The target is a hemolysin from Erwiniaceae, possibly just one domain of the full protein. The site is a mostly helical patch toward its C-terminus, and the binder is an antibody Fv.

Target sequence: MDKVYYLNKLRNCPSTDILDIVTSYMRKKLPGDDLSSFEGAYDHRKAELIMNETYSEVPSEVWRLVC

Starting Fv: VH: QVELVQSGAEVKKPGESLKISCKGSGYNFTKVLIGWVRQAPGKGLEWMGIILLGNSKTRYSPSFQGQVTISADKSISTAYLQWSSLKASDTAMYYCARESTRRYSTWMDYWGQGTLVTVSS VL: DIALTQPASVSGSPGQSITISCTGTSSDIISSSYVSWYQQHPGKAPKLMIYEDSKRPSGVSNRFSGSKSGNTASLTISGLQAEDEADYYCSSQLRNTTPEVFGGGTKLTVL

The two are predicted to dock like this:
Amino acid sequence: MDKVYYLNKLRNCPSTDILDIVTSYMRKKLPGDDLSSFEGAYDHRKAELIMNETYSEVPSEVWRLVC
Amino acid sequence: QVELVQSGAEVKKPGESLKISCKGSGYNFTKVLIGWVRQAPGKGLEWMGIILLGNSKTRYSPSFQGQVTISADKSISTAYLQWSSLKASDTAMYYCARESTRRYSTWMDYWGQGTLVTVSS
Amino acid sequence: DIALTQPASVSGSPGQSITISCTGTSSDIISSSYVSWYQQHPGKAPKLMIYEDSKRPSGVSNRFSGSKSGNTASLTISGLQAEDEADYYCSSQLRNTTPEVFGGGTKLTVL
């Protein structure tokens, strides 16, 4: 599964706390080949929640504020 | 071309408020990050925090969270650093700098001239 | 508690090469992040000399080079000149705690 697949699932999380809980469970069942795509989706969704915005591609200046 | 001009030196007493400014010119600053750096007399550089001018979102060093306020007026491409009650230990040179970024890296490529703040009774 | 350690001072003679080190106090700080280097002459604002470990901005002499090995970054200045006498700071982005940190600074004396 690619990043977009996981990002769409994670967009149901309304907060960073819930995002962290949901992703902790999803990682336990995660196919090894999907790890990079999944962590990319997690980082992307976390940035969206912190900024209270939705992005198709997270801008570089946003990464400075959230990482 | 890119220029950051800071407000002039300040001489203040403990307990007074202060707001200093950093005005950018030369480019569209709505997507620009402005960082603030403190340098106490004879000491090193300390990163204080950053603001995205376009939406005023901020991020602070833990050492400065709650100690200062970083703000912006994007209509005049200006960032501010503000104290509600100055202490003698706030005596320092304060620099603003433009931060350029990639996802995993950042650097300060343009610096203001500095604003000397002196706090003494 | 997370810091970048630099020597307090280094010195060299004109024409020589010197190296200023920058080491993370916790393991993997430097190895997992990018390092920048800044030069500051007395009474002046800092100037960016190196970014992303080894890249030079336009207008910075190729006498300045940056490298990284393990948890230590290095700034090397070749062909030392009198105007290189200044304070030098490394910096790195620290994820999760402090978004940016500077080393303590190194005073370079050209003898």

Numbering runs sequentially along each chain and follows no antibody scheme. Binder residues are marked heavy or light. At the start, heavy E99 and light E100 form salt bridges with target R64, heavy L33 and L52 lie against target E61 and L65, and heavy R103 reaches target D43 and W63. Every structure and outcome here is a computed prediction, with no experiment behind it.

Each round modifies the parent sequence, meaning the best design up to that point.

## Round 1: heavy T101E

Heavy T101, in CDR-H3, rests against target R64. The predicted effect of replacing it with glutamate is strongly negative, and the parent sequence stays. The variant has no reliable pose to inspect. An acid beside an arginine sounds attractive, but target R64 already has acidic partners, and a longer, charged side chain may simply not fit.

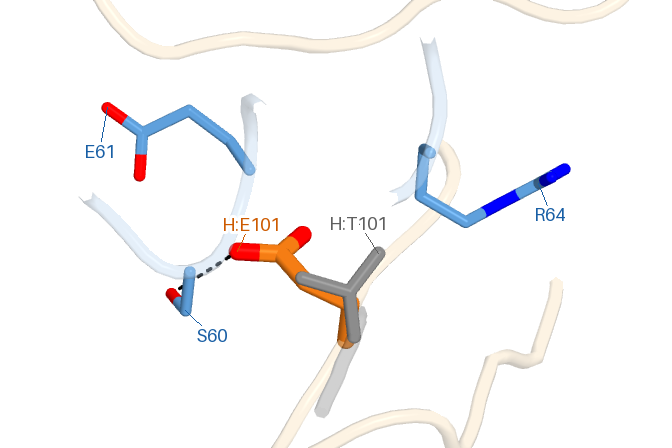
Heavy T101E near target S60, E61 and R64, with the old side chain in gray, the new one in orange and target residues in blue. Here and below, any dashes link polar atoms that lie close in one sampled model; the discussion ignores those that don't recur across predictions.

## Round 2: heavy K57F

Heavy K57, in CDR-H2, contacts target M51. Phenylalanine here is predicted to be strongly beneficial, so K57F enters the parent sequence.

The ring lies across target I50, M51 and L65, a hydrophobic patch that probably suits it much better than a charged lysine. Nearby, heavy R59 trades hydrogen bonds to the backbone of target R64 and C67 for one to the L65 backbone, and its charge no longer sits close to R64. Light T98 also gains hydrogen bonding with target R64.

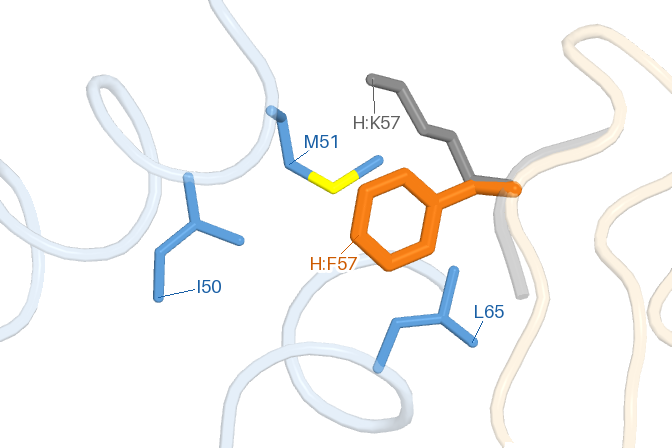
Heavy K57F with target I50, M51 and L65.

## Round 3: heavy R103M

In CDR-H3, heavy R103 forms a salt bridge with target D43 and leans on W63. Methionine is predicted to be deleterious and is not kept. It still reaches target W63, but the salt bridge disappears, as does a hydrogen bond from heavy T101 to the target S60 backbone. Nonpolar contact alone seems insufficient here.

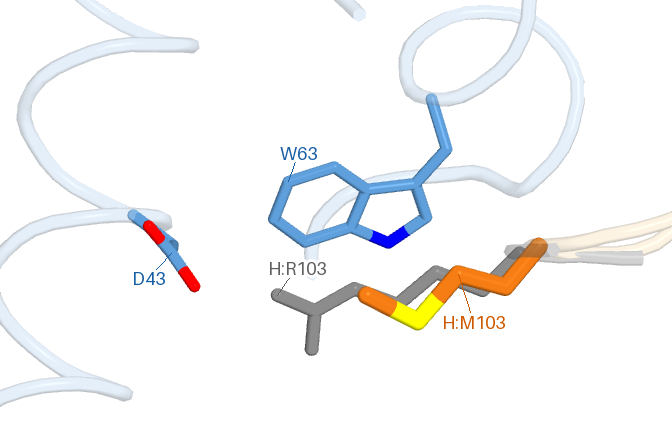
Heavy R103M with target D43 and W63.

## Round 4: heavy L52K/R103Y, light N96L

Heavy L52 in CDR-H2 contacts target E61 and L65, heavy R103 engages target D43 and W63, and light N96 in CDR-L3 grazes target C67. Together the replacements have a strongly negative predicted effect, and all are dropped. No dependable pose emerges. A charge beside target L65 or the loss of the arginine could be responsible, but their contributions cannot be separated.

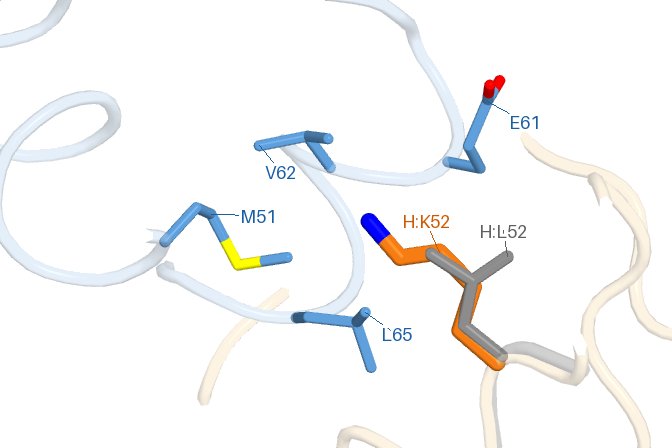
Heavy L52K, with the variant laid onto the parent's pose, near target M51, E61, V62 and L65.

## Round 5: heavy F57W, light N96P/T97D

Heavy F57 covers target I50, M51 and L65. Light N96 and T97 brush target C67, and the threonine also skims target R64. This set is predicted to be strongly deleterious, leaving the parent sequence unchanged. The pose is too uncertain to read. Tryptophan might be too bulky, or proline might distort CDR-L3, though both are guesses.

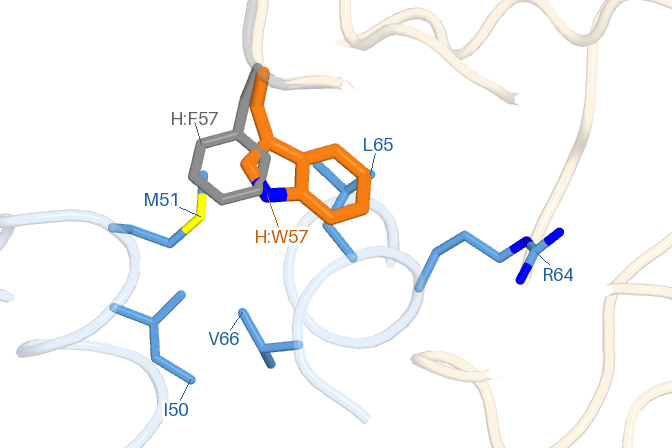
Heavy F57W, with the variant laid onto the parent's pose, near target I50, M51, R64, L65 and V66.

## Round 6: heavy R102T

Heavy R102, in CDR-H3, makes only glancing contact with target S60. The predicted effect of threonine is positive, and it is carried forward. Its contact with target S60 is just as faint, so the contacts do not explain the gain. A short, beta-branched residue may help the loop hold a useful shape.

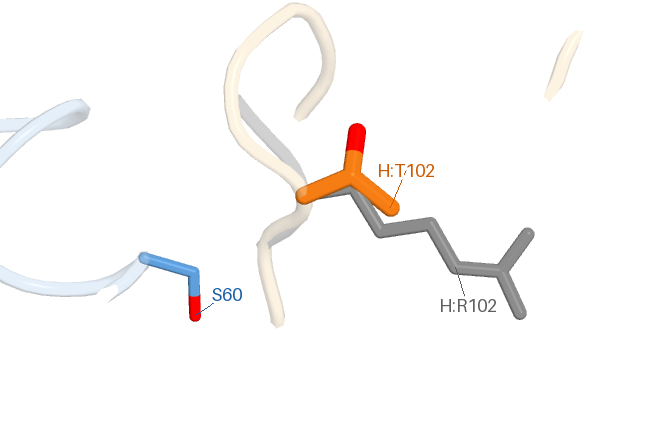
Heavy R102T beside target S60.

## Round 7: heavy N28D/G54K/T106S

Heavy N28 in CDR-H1 and G54 in CDR-H2 have no consistent target contact, while heavy T106 in CDR-H3 touches and hydrogen-bonds to target R64. The combination is predicted to be neutral and is not adopted.

Serine preserves the contacts with target R64, heavy K54 forms a salt bridge with target E53, and heavy F57 picks up target I50, a contact that comes and goes between models. An exposed salt bridge may be worth little, or the replacements may offset one another.

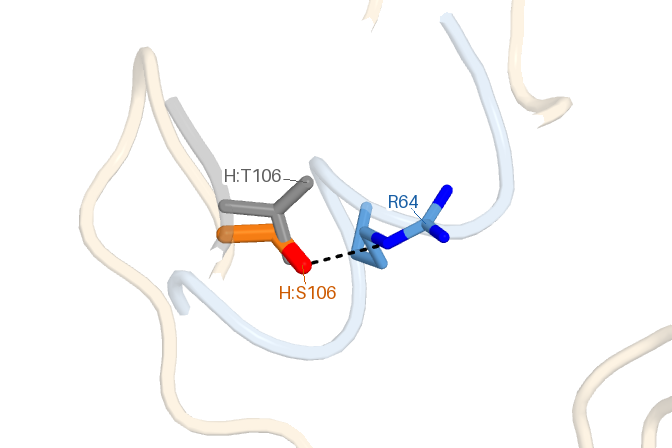
Heavy T106S beside target R64.

## Round 8: heavy T106S, light Q93W/P99I

Heavy T106 hydrogen-bonds to target R64 and rests against it. In CDR-L3, light Q93 only skims target R64 and C67, and light P99 has no stable contact in this parent. The predicted effect is positive, and all three replacements join the parent sequence.

Light W93 now lies against target W63 and R64, whereas heavy S106 and light I99 hardly reach R64. Heavy T101 gains hydrogen bonds with target S60 and E61, and heavy F57 contacts target I50. The salt bridge from heavy R103 to target D43 is lost, along with a hydrogen bond from light T98 to the target R64 backbone. The broad indole surface is a plausible contributor, but this round does not isolate it.

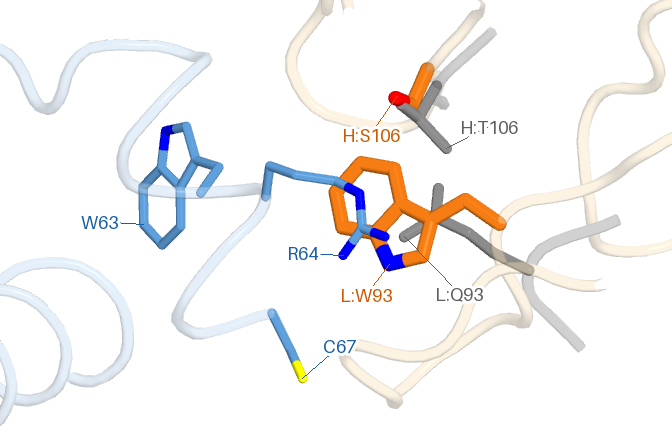
Light Q93W and heavy T106S with target W63, R64 and C67.

## Round 9: heavy T102Q

Heavy T102 sits at the fringe of target S60. Glutamine is predicted to be deleterious, so threonine remains. Direct contact stays minimal, but heavy T101 shifts a hydrogen bond from the backbone of target E61 to that of S60, and heavy R103 regains its salt bridge with target D43. As with arginine earlier, a long side chain here may alter how the loop sits.

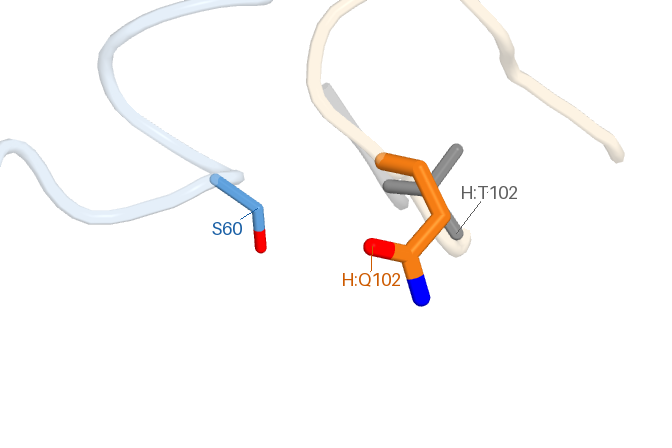
Heavy T102Q beside target S60.

## Round 10: light W93Y

Light W93 contacts both target W63 and R64. With tyrosine the predicted effect is negative, and tryptophan is retained. The smaller ring keeps target R64 but loses W63. A restored salt bridge from heavy R103 to target D43 and a hydrogen bond from heavy S106 to target R64 do not compensate, which suggests that reaching W63 matters.

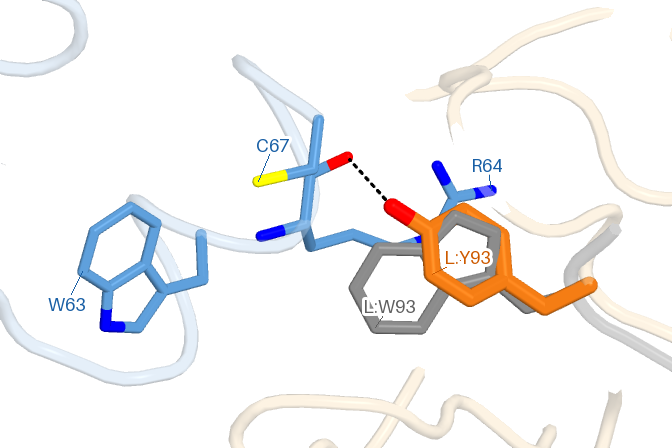
Light W93Y with target W63, R64 and C67.

## Round 11: heavy T101Q

Heavy T101 now nestles against target S60 and R64, hydrogen-bonding with S60 and the E61 backbone. The replacement is predicted to be deleterious and is set aside. Glutamine touches target S60 and E61 and keeps a side-chain hydrogen bond to S60, but loses the backbone-mediated bonds and the R64 contact. Heavy R103 again pairs with target D43. Taken with round 1, this points to a spot that prefers a compact polar residue.

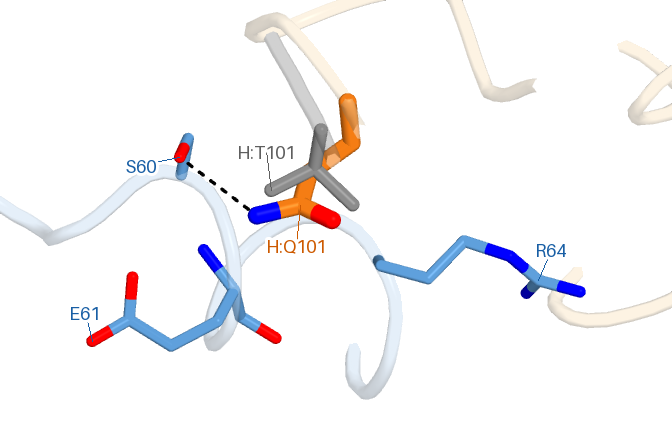
Heavy T101Q with target S60, E61 and R64.

## Round 12: heavy F57K/R103W/S106M

Heavy F57 occupies the patch of target I50, M51 and L65. Heavy R103 contacts target W63 and hydrogen-bonds to the C67 backbone, and heavy S106 grazes target R64. The predicted effect is strongly negative, and nothing is carried forward. There is no trustworthy pose. Undoing round 2 probably hurts, although the other replacements may contribute too.

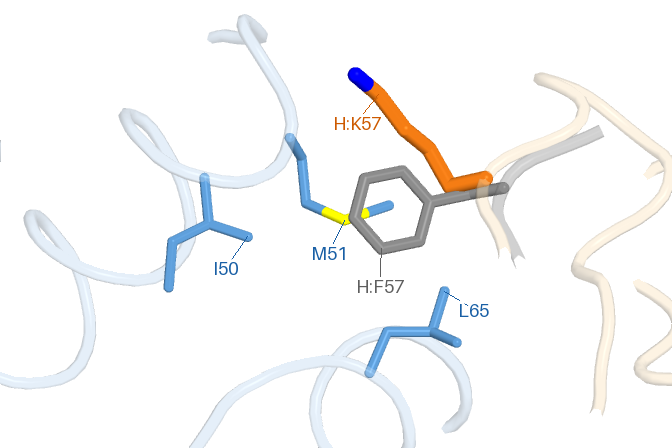
Heavy F57K with target I50, M51 and L65.

## Round 13: heavy R103W

Here heavy R103, with its contacts to target W63 and C67, changes alone. Tryptophan is predicted to be strongly deleterious, so arginine stays. The ring spreads over target V58, S60 and W63, heavy S106 hydrogen-bonds to target R64, and light W93 reaches target C67. However, the arginine's hydrogen bond is gone. Extra surface contact apparently cannot substitute for a flexible side chain with a charged tip.

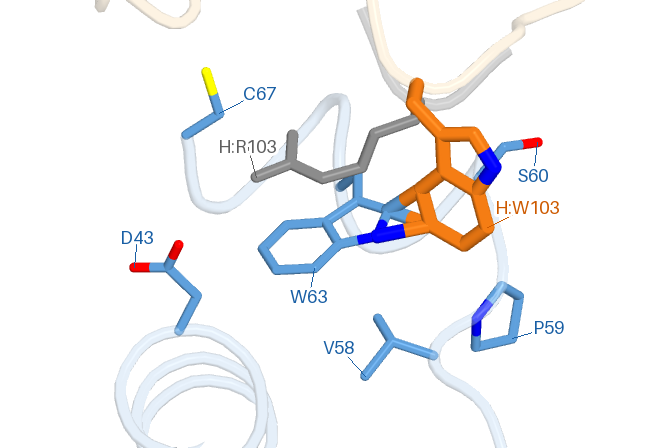
Heavy R103W with target D43, V58, P59, S60, W63 and C67.

## Round 14: heavy L33H/F57Y, light E100W

Heavy L33 in CDR-H1 touches target E61, R64 and L65, and heavy F57 covers target I50, M51 and L65. Light E100 in CDR-L3 forms a salt bridge with target R64. The set has a strongly negative predicted effect and is discarded.

Heavy H33 and Y57 hydrogen-bond to the backbones of target E61 and M51, respectively, but both lose L65, and the tyrosine also loses I50. Light W100 scarcely meets target R64, and heavy T101 lets go of target S60, while heavy R103 regains target D43. Losing hydrophobic contact and the R64 charge pair together is a likely cause, with no single culprit identifiable.

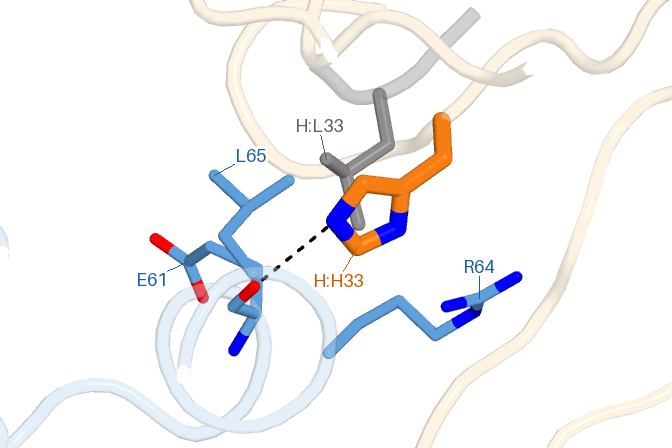
Heavy L33H with target E61, R64 and L65.

## Round 15: heavy I50T/L52I/T102S

In CDR-H2, heavy I50 contacts target R64 and heavy L52 contacts target E61 and L65. Heavy T102 brushes target S60. These replacements are predicted to be deleterious, and the parent sequence stands. Heavy T50 touches target L65 instead of R64, while the other two positions keep their partners. Reduced cover for target R64 or a subtle change in loop shape could be the cost.

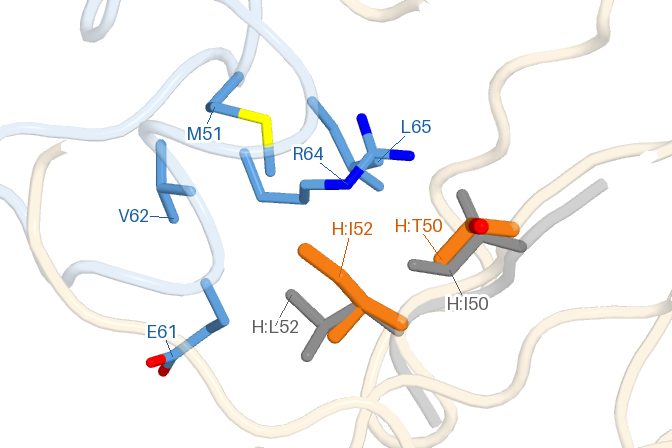
Heavy L52I and I50T with target M51, E61, V62, R64 and L65.

## Round 16: heavy R103V

Heavy R103 lies along target W63 and bonds to the C67 backbone. For valine the predicted effect is negative, so it is not adopted. Contact with target W63 survives and light W93 gains target C67, but valine's side chain cannot hydrogen-bond. Like methionine and tryptophan, it probably suffers from lacking arginine's charged end.

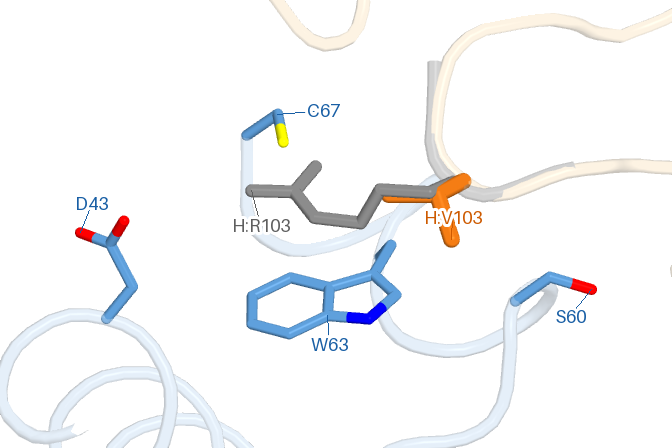
Heavy R103V with target D43, S60, W63 and C67.

## Round 17: heavy L33R

Heavy L33 sits among target E61, R64 and L65. Arginine is predicted to be strongly deleterious, and leucine is kept. The Fv adopts a different pose, in which heavy R33 touches target L65 and hydrogen-bonds to its backbone. A long cation next to target R64 is probably incompatible with the original arrangement.

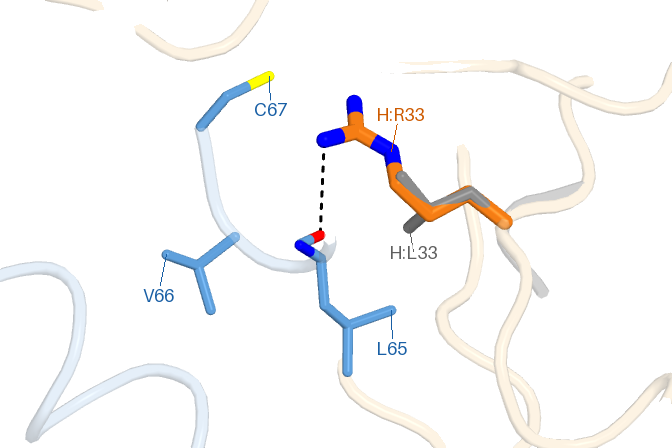
Heavy L33R, with the parent binder laid onto the new pose, near target L65, V66 and C67.

## Round 18: light E100D

Light E100 pairs with target R64. Shortening it to aspartate is predicted to be neutral, and the parent sequence keeps glutamate. The salt bridge persists, suggesting that charge matters more here than exact length.

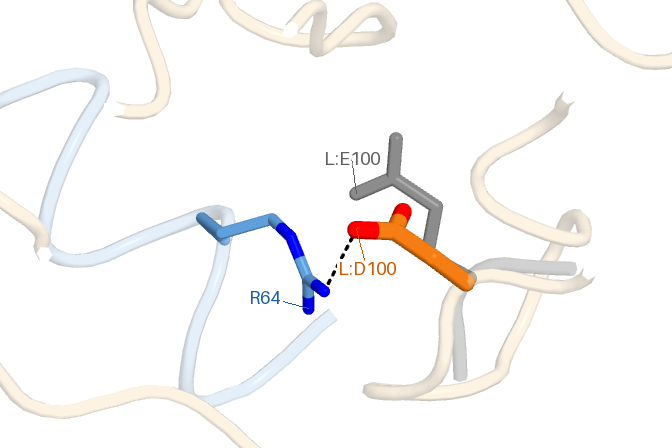
Light E100D beside target R64.

## The resulting design

The best design is the one from round 8, carrying heavy K57F/R102T/T106S and light Q93W/P99I. Relative to the start, the predicted effect is strongly positive, and the interface is modelled with confidence.

Final Fv: VH: QVELVQSGAEVKKPGESLKISCKGSGYNFTKVLIGWVRQAPGKGLEWMGIILLGNSFTRYSPSFQGQVTISADKSISTAYLQWSSLKASDTAMYYCARESTTRYSSWMDYWGQGTLVTVSS VL: DIALTQPASVSGSPGQSITISCTGTSSDIISSSYVSWYQQHPGKAPKLMIYEDSKRPSGVSNRFSGSKSGNTASLTISGLQAEDEADYYCSSWLRNTTIEVFGGGTKLTVL

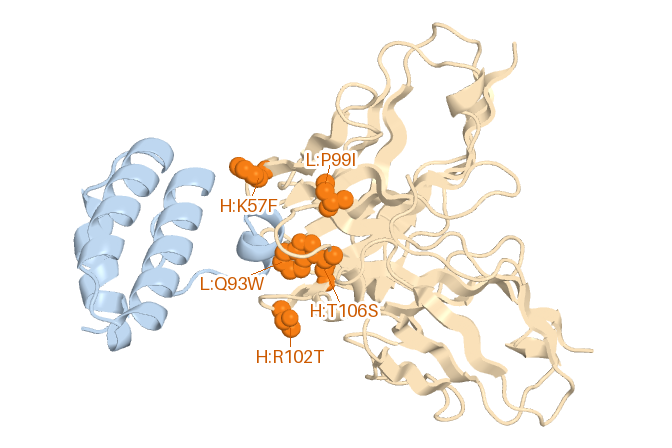
The whole final complex, with the target in pale blue, the binder in pale orange and side chains that differ from the start as orange spheres.

The predictions favor a binder that surrounds target R64 with acids and nonpolar surface. Heavy E99 and light E100 supply the charge, with aspartate tolerated at light 100. Heavy L33 and I50 flank the arginine, light T98 hydrogen-bonds to it, and tryptophan at light 93 spans it and target W63 better than tyrosine does. Next door, target I50, M51 and L65 favor phenylalanine at heavy 57, with heavy L33, L52 and R59 also meeting target L65.

In CDR-H3, the predictions favor compact threonines at heavy 101 and 102, and arginine at heavy 103 for both contact with target W63 and a polar bond. They disfavor positive charge at heavy 33 or 57, long side chains at heavy 101 or 102, and hydrophobic replacements at heavy 103, even one that touches more of the target.